The target is a tetratricopeptide repeat protein from Bacteroidota, possibly a single domain of it.

Target sequence: MKSSIQILALTALQLMFIHSFAQDWQYYDSLSVQNQLNNEWDAAIENAEKALQLVEEKFGVNDTTYANACYVLGLIYRKIGDYKLAKEYYSKTKVIRENLLGKENHSYAEICNGLALLN

Starting nanobody, numbered sequentially rather than by an antibody scheme: EVQLVESGGGLVQPGGSLRLSCAASGVTSDIVLMGWFRQAPGKGREFVATHPGPNYGGRTNYADSVKGRFTISRDNAGNSVYLQMNSLRAEDTAVYYCLFVLYGSGGSIGYDYYWGQGTQVTVSS

A model of the two together, with the target as the first chain:
Amino acid sequence: MKSSIQILALTALQLMFIHSFAQDWQYYDSLSVQNQLNNEWDAAIENAEKALQLVEEKFGVNDTTYANACYVLGLIYRKIGDYKLAKEYYSKTKVIRENLLGKENHSYAEICNGLALLN
Amino acid sequence: EVQLVESGGGLVQPGGSLRLSCAASGVTSDIVLMGWFRQAPGKGREFVATHPGPNYGGRTNYADSVKGRFTISRDNAGNSVYLQMNSLRAEDTAVYYCLFVLYGSGGSIGYDYYWGQGTQVTVSS
């Protein structure tokens, strides 16, 4: 009797922990990609912003995964023609990639090219 | 180079079933998402179903028009994606395209989108 209650409590706690990490930012990242493919731009932004929030909570802002989430938002805003917001997100991406990866890294070169194309 | 080969289309009567397959070769980076889209004559390309890649969390997702009738799945390795289509209707007639969304290689960011050439599904009495 006692072990059945303890098993249920531990299983529920373990599922909550696993469910939280397994479904957080990647779930919303996948949904944002789906929205973009369907030209559902408001939903794409909403889901990409949620993914960015969860990435920040899990990894912090001084992290390449956070820079990736910023870049995704920059790409979305570029596609819908909001070049001011696209530039803001690309600039955040650039700073983080420079600090963590350096100026000779391919990913840094990629975002520098993206910023140049916006100007 | 990533290449996608679709198969399984054909002519079927209303209420029938078909199973579409899409096999990817040349994949060298993580698959973020796999999916099926369709295009009926004179219309734009429409979302049907998606499945997360093997290393990604999330759920399968379906267009409202196919929920409960279509099932997306993948093989264990994640290089093939399938669409089981049951209870087919005339409005399901379209060219069906598979899609693989890959994470950029070498640690770079962004997504690369790869489309199949399409397979025709025709639902007609």

All structures and binding changes described here are computed predictions, not experimental observations.

## Trial 1: G58S

With G58S in CDR2, the nanobody was expected to be a weaker binder than its parent, the starting design. Gly58 had only grazed the target's Tyr27, and the serine variant could not be placed on the target with confidence. The position may need glycine's flexibility or small size. The mutation was dropped.

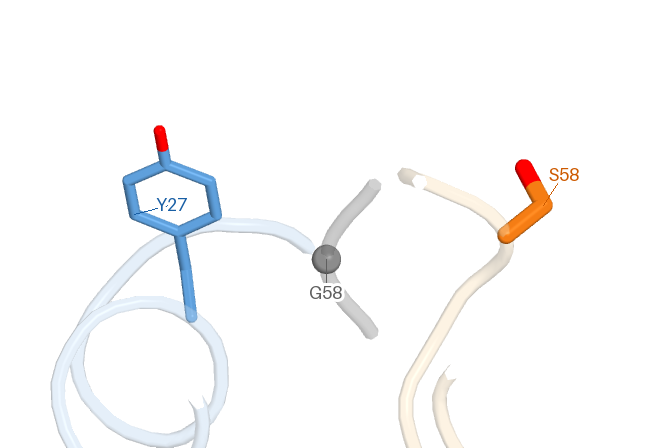
G58S near the target's Tyr27, with the variant laid onto the parent's pose and, as in all close-ups, the old side chain gray, the new one orange and target residues blue. Only one of the repeated predictions is pictured each time, with dashes for its possible hydrogen bonds; a bond that most other predictions lack is treated as absent in the text.

## Trial 2: G57A

G57A, also in CDR2, left predicted affinity about the same. Gly57 had brushed the target's Gln26, Tyr27 and Ser30, while alanine brushed only Tyr27. These marginal contacts seemed to matter little, and the parent was retained.

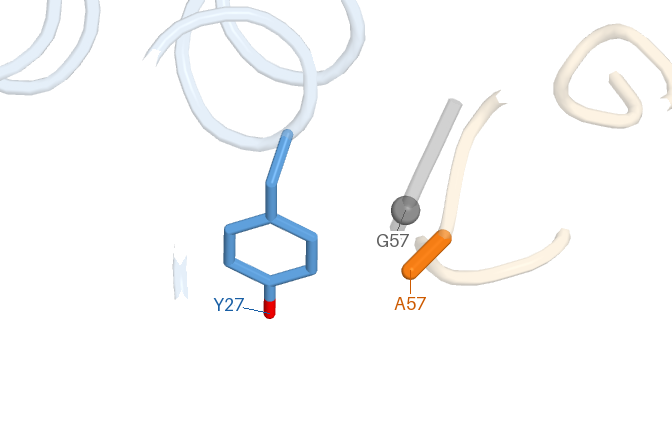
G57A beside the target's Tyr27, with the parent laid onto the new pose.

## Trial 3: L33V

L33V in CDR1 raised predicted affinity. The leucine had rested against the target's Val33, and the shorter valine also met Ser30 and Gln34 as the pose shifted. The binder's Val32 gained packing and a backbone hydrogen bond with target Ser30. Contact with target Leu37 was gained by the binder's Phe47 and lost by its Tyr113. The smaller side chain probably let CDR1 settle closer to the helix. This variant became the parent.

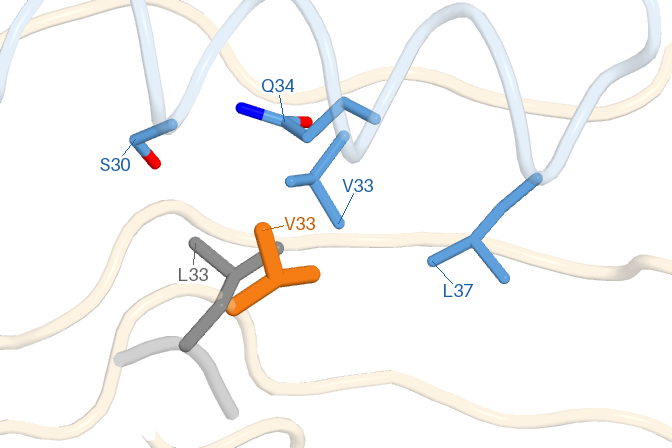
L33V with the target's Ser30, Val33, Gln34 and Leu37.

## Trial 4: I109G

I109G in CDR3 made the nanobody more likely to bind, by the model. Isoleucine had pressed against the target's Ser107 and Glu110, whereas glycine lay lightly near Asn68, Tyr71, Val72, Arg97 and Glu110. The binder's Ser108 traded a backbone hydrogen bond to target Asn68 for a hydrogen bond to Glu110. Removing a greasy side chain from a largely polar patch may have let the loop fit better. The mutation was carried forward.

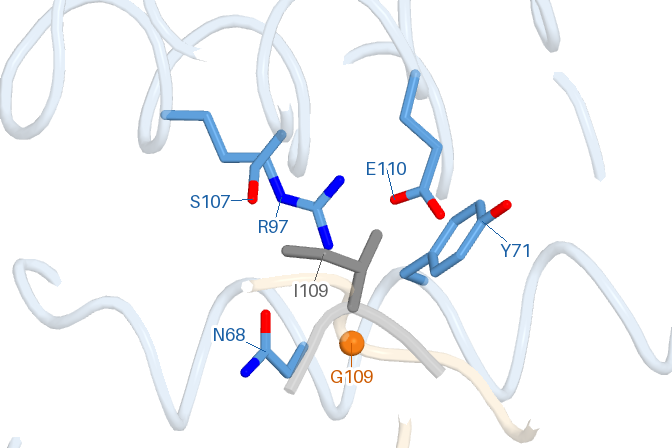
I109G among the target's Asn68, Tyr71, Arg97, Ser107 and Glu110.

## Trial 5: V32H+Y56T+G109Y

For V32H+Y56T+G109Y, with a mutation in each CDR, predicted affinity fell sharply. No reliable pose emerged. In the parent, Val32 had met the target's Ser30 and Val33, and Tyr56 had lain against Gln26 and Ser30. Crowding by the new rings at binder positions 32 or 109 was plausible, but no single mutation could be blamed. The set was discarded.

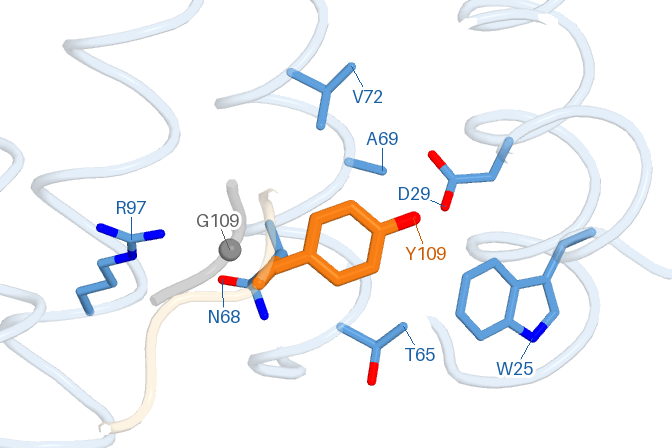
G109Y with the target's Trp25, Asp29, Asn68, Val72 and Arg97.

## Trial 6: L99T

The CDR3 mutation L99T was expected to give a much weaker binder. Threonine still touched the target's Leu37, as leucine had, but the binder's Thr50 lost contact with that residue and Val32 lost its hold on target Ser30. New hydrogen bonds, from binder Tyr113 to target Gln36 and from the Ser108 backbone to target Arg97, did not compensate. A smaller, polar side chain was probably a poor cover for hydrophobic Leu37. Leu99 stayed.

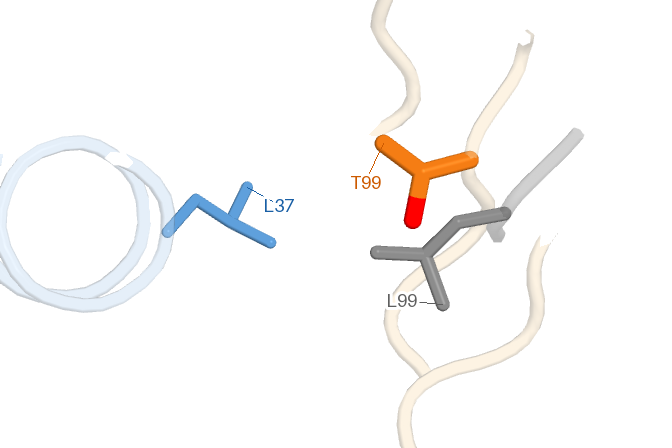
L99T against the target's Leu37.

## Trial 7: H51N+Y103G+G109T

Combining H51N in CDR2 with Y103G+G109T in CDR3 left the design far less likely to bind, by the model. Binder positions 51 and 109 made only glancing contacts before and after. The clearest change was at 103, where tyrosine had packed against the target's Gln26 and Asp29 and hydrogen-bonded to Asp29, while glycine made no lasting contact. That loss was a likely contributor, though not isolated here. The parent was unchanged.

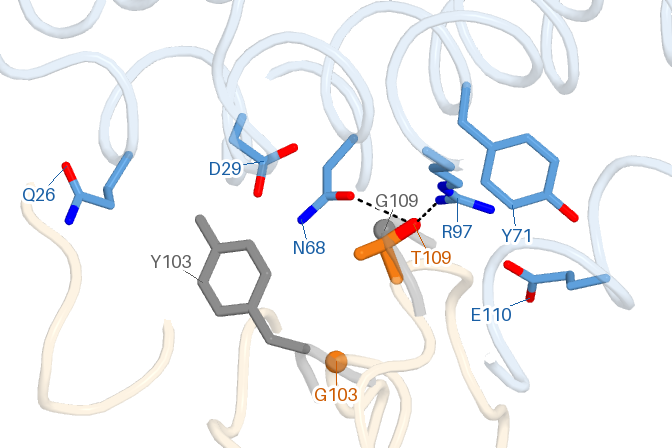
G109T and Y103G with the target's Gln26, Asp29, Tyr71 and Glu110.

## Trial 8: Y56T

Predicted affinity was higher with Y56T alone. In CDR2, threonine kept tyrosine's contacts with the target's Gln26 and Ser30. The binder's Val32 gained packing against target Asp29, while Thr50 lost it against Leu37. A compact polar side chain may suit this polar stretch, although the contacts did not clearly explain the gain. The result also pointed to V32H or G109Y as the trouble in trial 5. Y56T joined the parent.

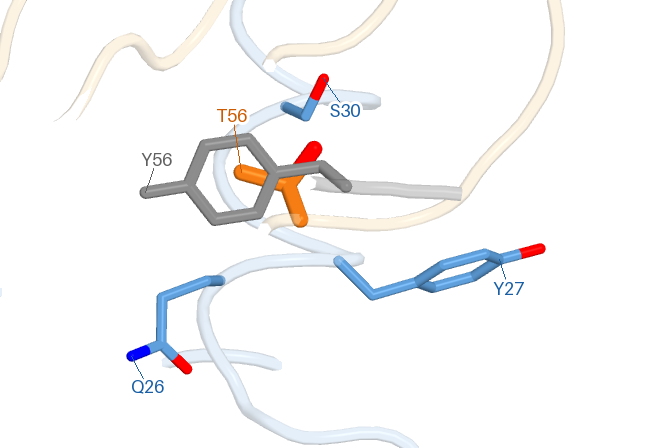
Y56T beside the target's Gln26, Tyr27 and Ser30.

## Trial 9: S108Y

With S108Y in CDR3, the design was about as likely to bind as its parent, by the model. Serine's hydrogen bond to the target's Glu110 gave way to a backbone bond to Asn68 and broad packing on Trp25, Asp29, Thr65, Asn68, Ala69 and Val72. However, the binder's Val32, Val101 and Tyr103 lost packing on target Asp29, Val33 and Gln26, respectively. Gains and losses apparently cancelled, and the mutation was not kept.

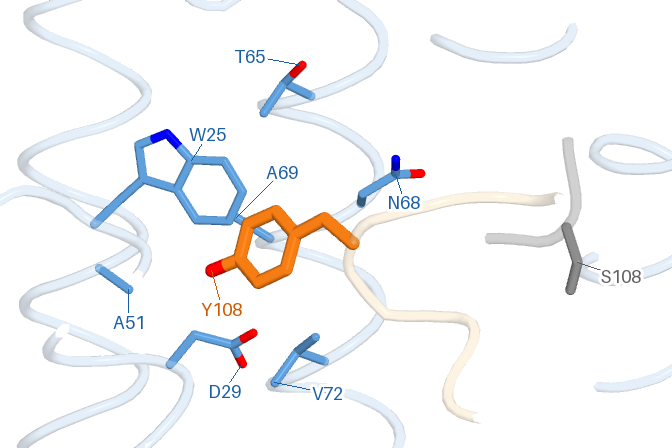
S108Y with the target's Trp25, Asp29, Thr65, Asn68, Ala69 and Val72, with the parent laid onto the new pose.

## Trial 10: Y103R

Predicted affinity held roughly steady with Y103R in CDR3. Arginine replaced tyrosine's hydrogen bond to the target's Asp29 with a salt bridge, and packed against Trp25 instead of Gln26 and Asp29. Either way of engaging the carboxylate seemed to serve. The parent kept Tyr103.

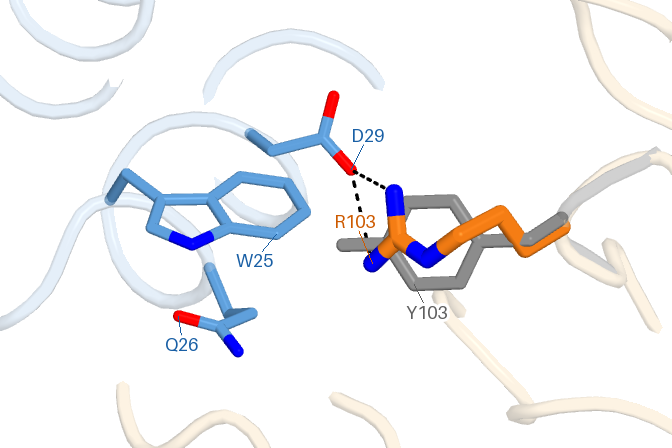
Y103R with the target's Trp25, Gln26 and Asp29.

## Trial 11: Y103F

Y103F lowered predicted affinity greatly. Phenylalanine preserved the ring's packing against the target's Gln26 and Asp29 but, lacking a hydroxyl, could not hydrogen-bond to Asp29. The binder's Val32 also lost contact with Asp29, but that had happened harmlessly with Y103R. This suggested that the polar bond mattered more than the ring. The mutation was rejected.

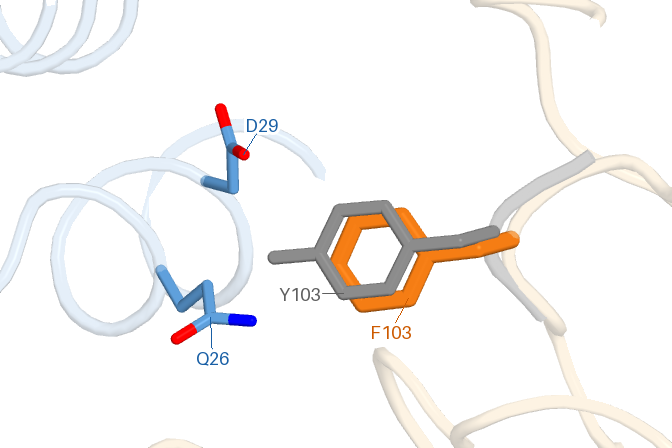
Y103F against the target's Gln26 and Asp29.

## Trial 12: T50A+L99Y+G106D

T50A in CDR2, together with L99Y+G106D in CDR3, was expected to make a weaker binder. Ala50 still packed against the target's Gln34 but lacked threonine's hydrogen bond. Tyr99 remained on target Leu37, and Asp106 leaned on target His106, which glycine had only skimmed. The lost bond, the bulkier ring or a negative charge near target Glu110 could each have contributed. None was adopted at this step.

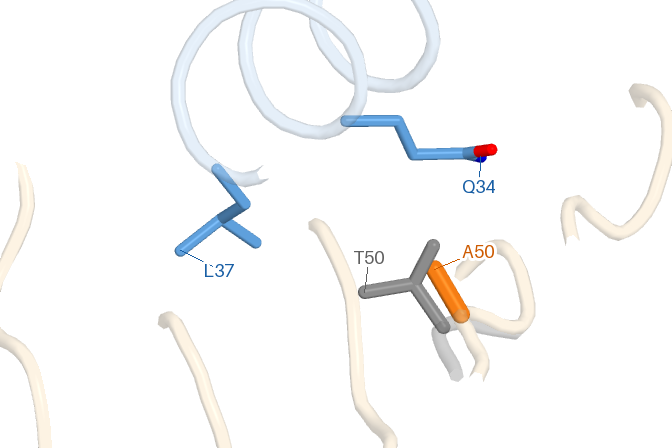
T50A with the target's Gln34 and Leu37.

## Trial 13: T50A+Y103R+S108R

Predicted affinity rose with T50A+Y103R+S108R. In CDR2, Ala50 again gave up the hydrogen bond to the target's Gln34, but framework Asn61 gained packing and a backbone bond there, and Phe47 gained contact with target Leu37. In CDR3, Arg103 formed its salt bridge with target Asp29 and lay against Trp25. Arg108 lost serine's bond to target Glu110 and made only light contacts, though its charge may have complemented that glutamate.

Y103R alone had been neutral, so the gain probably involved the other mutations or the combination. Thr50's hydrogen bond was evidently dispensable in this setting. All three mutations passed into the parent.

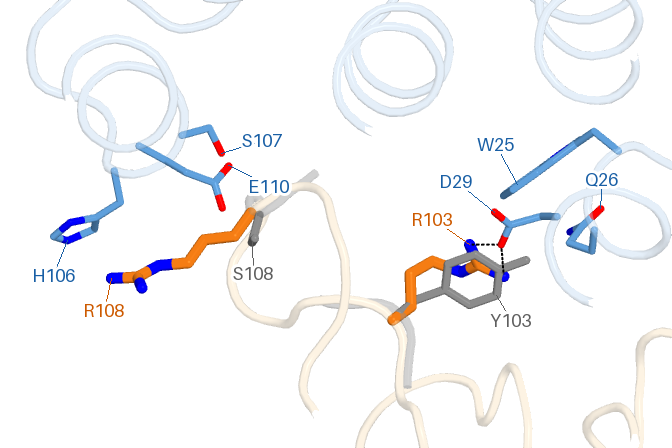
Y103R and S108R with the target's Trp25, Gln26, Asp29, His106, Ser107 and Glu110.

## Trial 14: G58F+R59F+L99P

By the model, G58F+R59F+L99P was much less likely to bind. The complex had no trustworthy pose. In CDR2, phenylalanines replaced Gly58 and Arg59, which had packed against the target's Leu31 and made a backbone hydrogen bond to Gln34. Proline replaced the CDR3 leucine covering target Leu37 and may have distorted the backbone. Positions 58 and 99 had both been sensitive to single mutations, so several causes were possible. The parent stood.

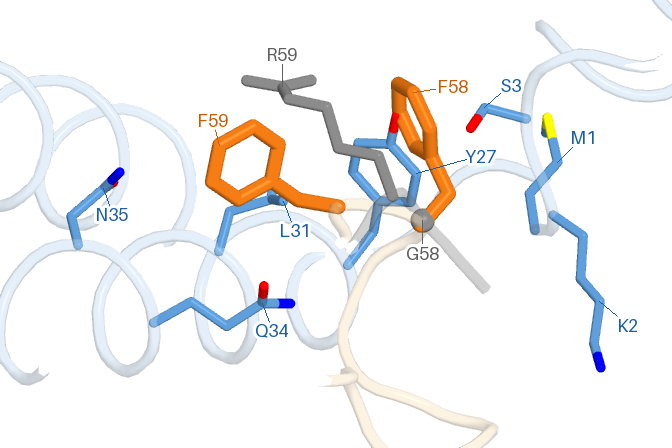
G58F and R59F near the target's Tyr27, Leu31, Gln34 and Asn35, with the variant laid onto the parent's pose.

## Trial 15: V32P+V33N+G58F

Predicted affinity was far lower for V32P+V33N in CDR1 plus G58F in CDR2. Again the binding pose was uncertain. The two valines had covered the target's Ser30, Val33 and Gln34. Proline could have disturbed the backbone bond to Ser30, and asparagine is a poor partner for a hydrophobic valine, but losing Gly58 might have been damaging by itself. The set was dropped.

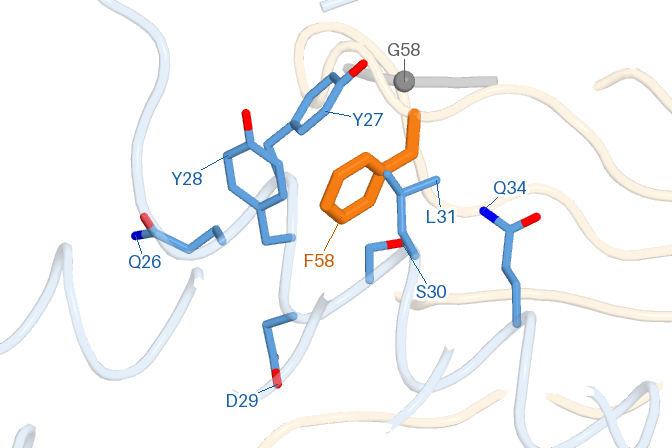
G58F near the target's Gln26, Tyr27, Ser30, Leu31 and Gln34, with the variant laid onto the parent's pose.

## Trial 16: R103K

R103K in CDR3 was expected to yield a far weaker binder. Despite keeping the charge, lysine held neither the salt bridge to the target's Asp29 nor the packing on Trp25. The pose moved, and the binder's Thr56 and Tyr111 lost packing on target Gln26 and Asp29, respectively. Arginine's longer reach and flat, hydrogen-bonding tip probably secured Asp29 where lysine could not. Arg103 was retained.

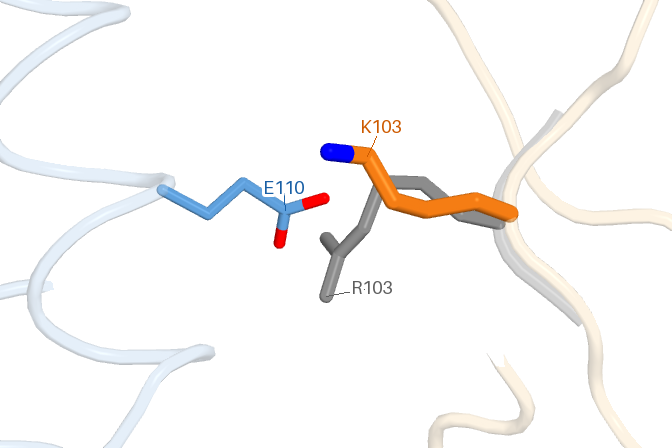
R103K and the target's Glu110, with the parent laid onto the new pose.

## Trial 17: P52S

P52S in CDR2 made little difference to predicted affinity. Both proline and serine only skirted the target's Ser30 and Gln34, and new packing between the binder's Arg59 and target Tyr27 brought no evident benefit. The mutation was not kept.

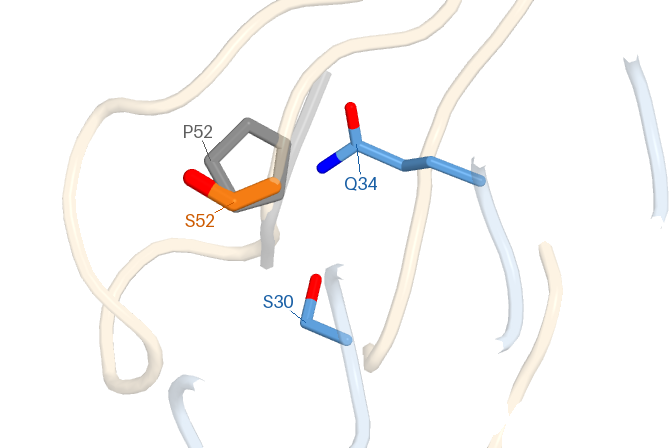
P52S near the target's Ser30 and Gln34.

## What the predictions favor

The best design came from trial 13 and carried L33V+T50A+Y56T+Y103R+S108R+I109G. Its interface was modelled with confidence, and it was expected to be a much stronger binder than the starting nanobody.

Final sequence: EVQLVESGGGLVQPGGSLRLSCAASGVTSDIVVMGWFRQAPGKGREFVAAHPGPNTGGRTNYADSVKGRFTISRDNAGNSVYLQMNSLRAEDTAVYYCLFVLRGSGGRGGYDYYWGQGTQVTVSS

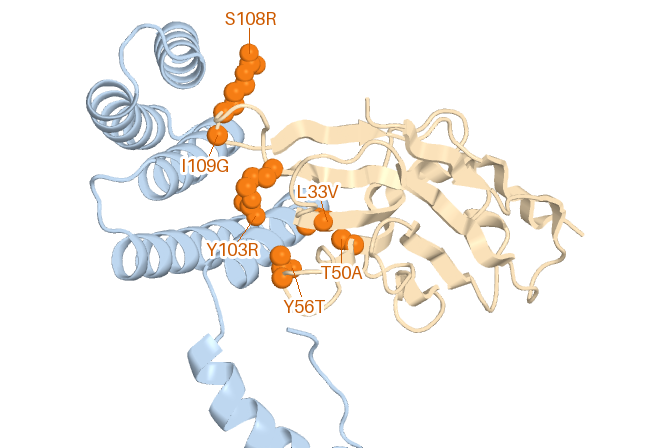
The final complex, with the target pale blue, the binder pale orange and side chains that differ from the start as orange spheres.

The predictions favored hydrophobic cover for the target's helix around Val33 and Leu37. The binder's Val32, Val33, Val101 and Tyr111 met target Val33, while Phe37, Phe47 and Leu99 met Leu37. Framework Asn61 and Tyr62 added hydrogen bonds around target Gln34, Asn38 and Glu40, though these positions were never varied.

Target Asp29, also bonded by the binder's Tyr111, called for a side chain at binder position 103 that actually engaged it. Tyrosine and arginine did so, whereas phenylalanine and lysine carried large predicted penalties.

Smaller residues were favored at binder positions 33 (valine), 56 (threonine) and 109 (glycine), with the backbones of Gly107 and Gly109 ultimately bonding to target Ser107 and Glu110. Positions 52, 57 and 108 tolerated the single mutations tried, although the extra packing from Tyr108 brought no predicted gain. The predictions argued against replacing Gly58 or Leu99 and, less firmly because the evidence came from combinations, against disturbing Val32.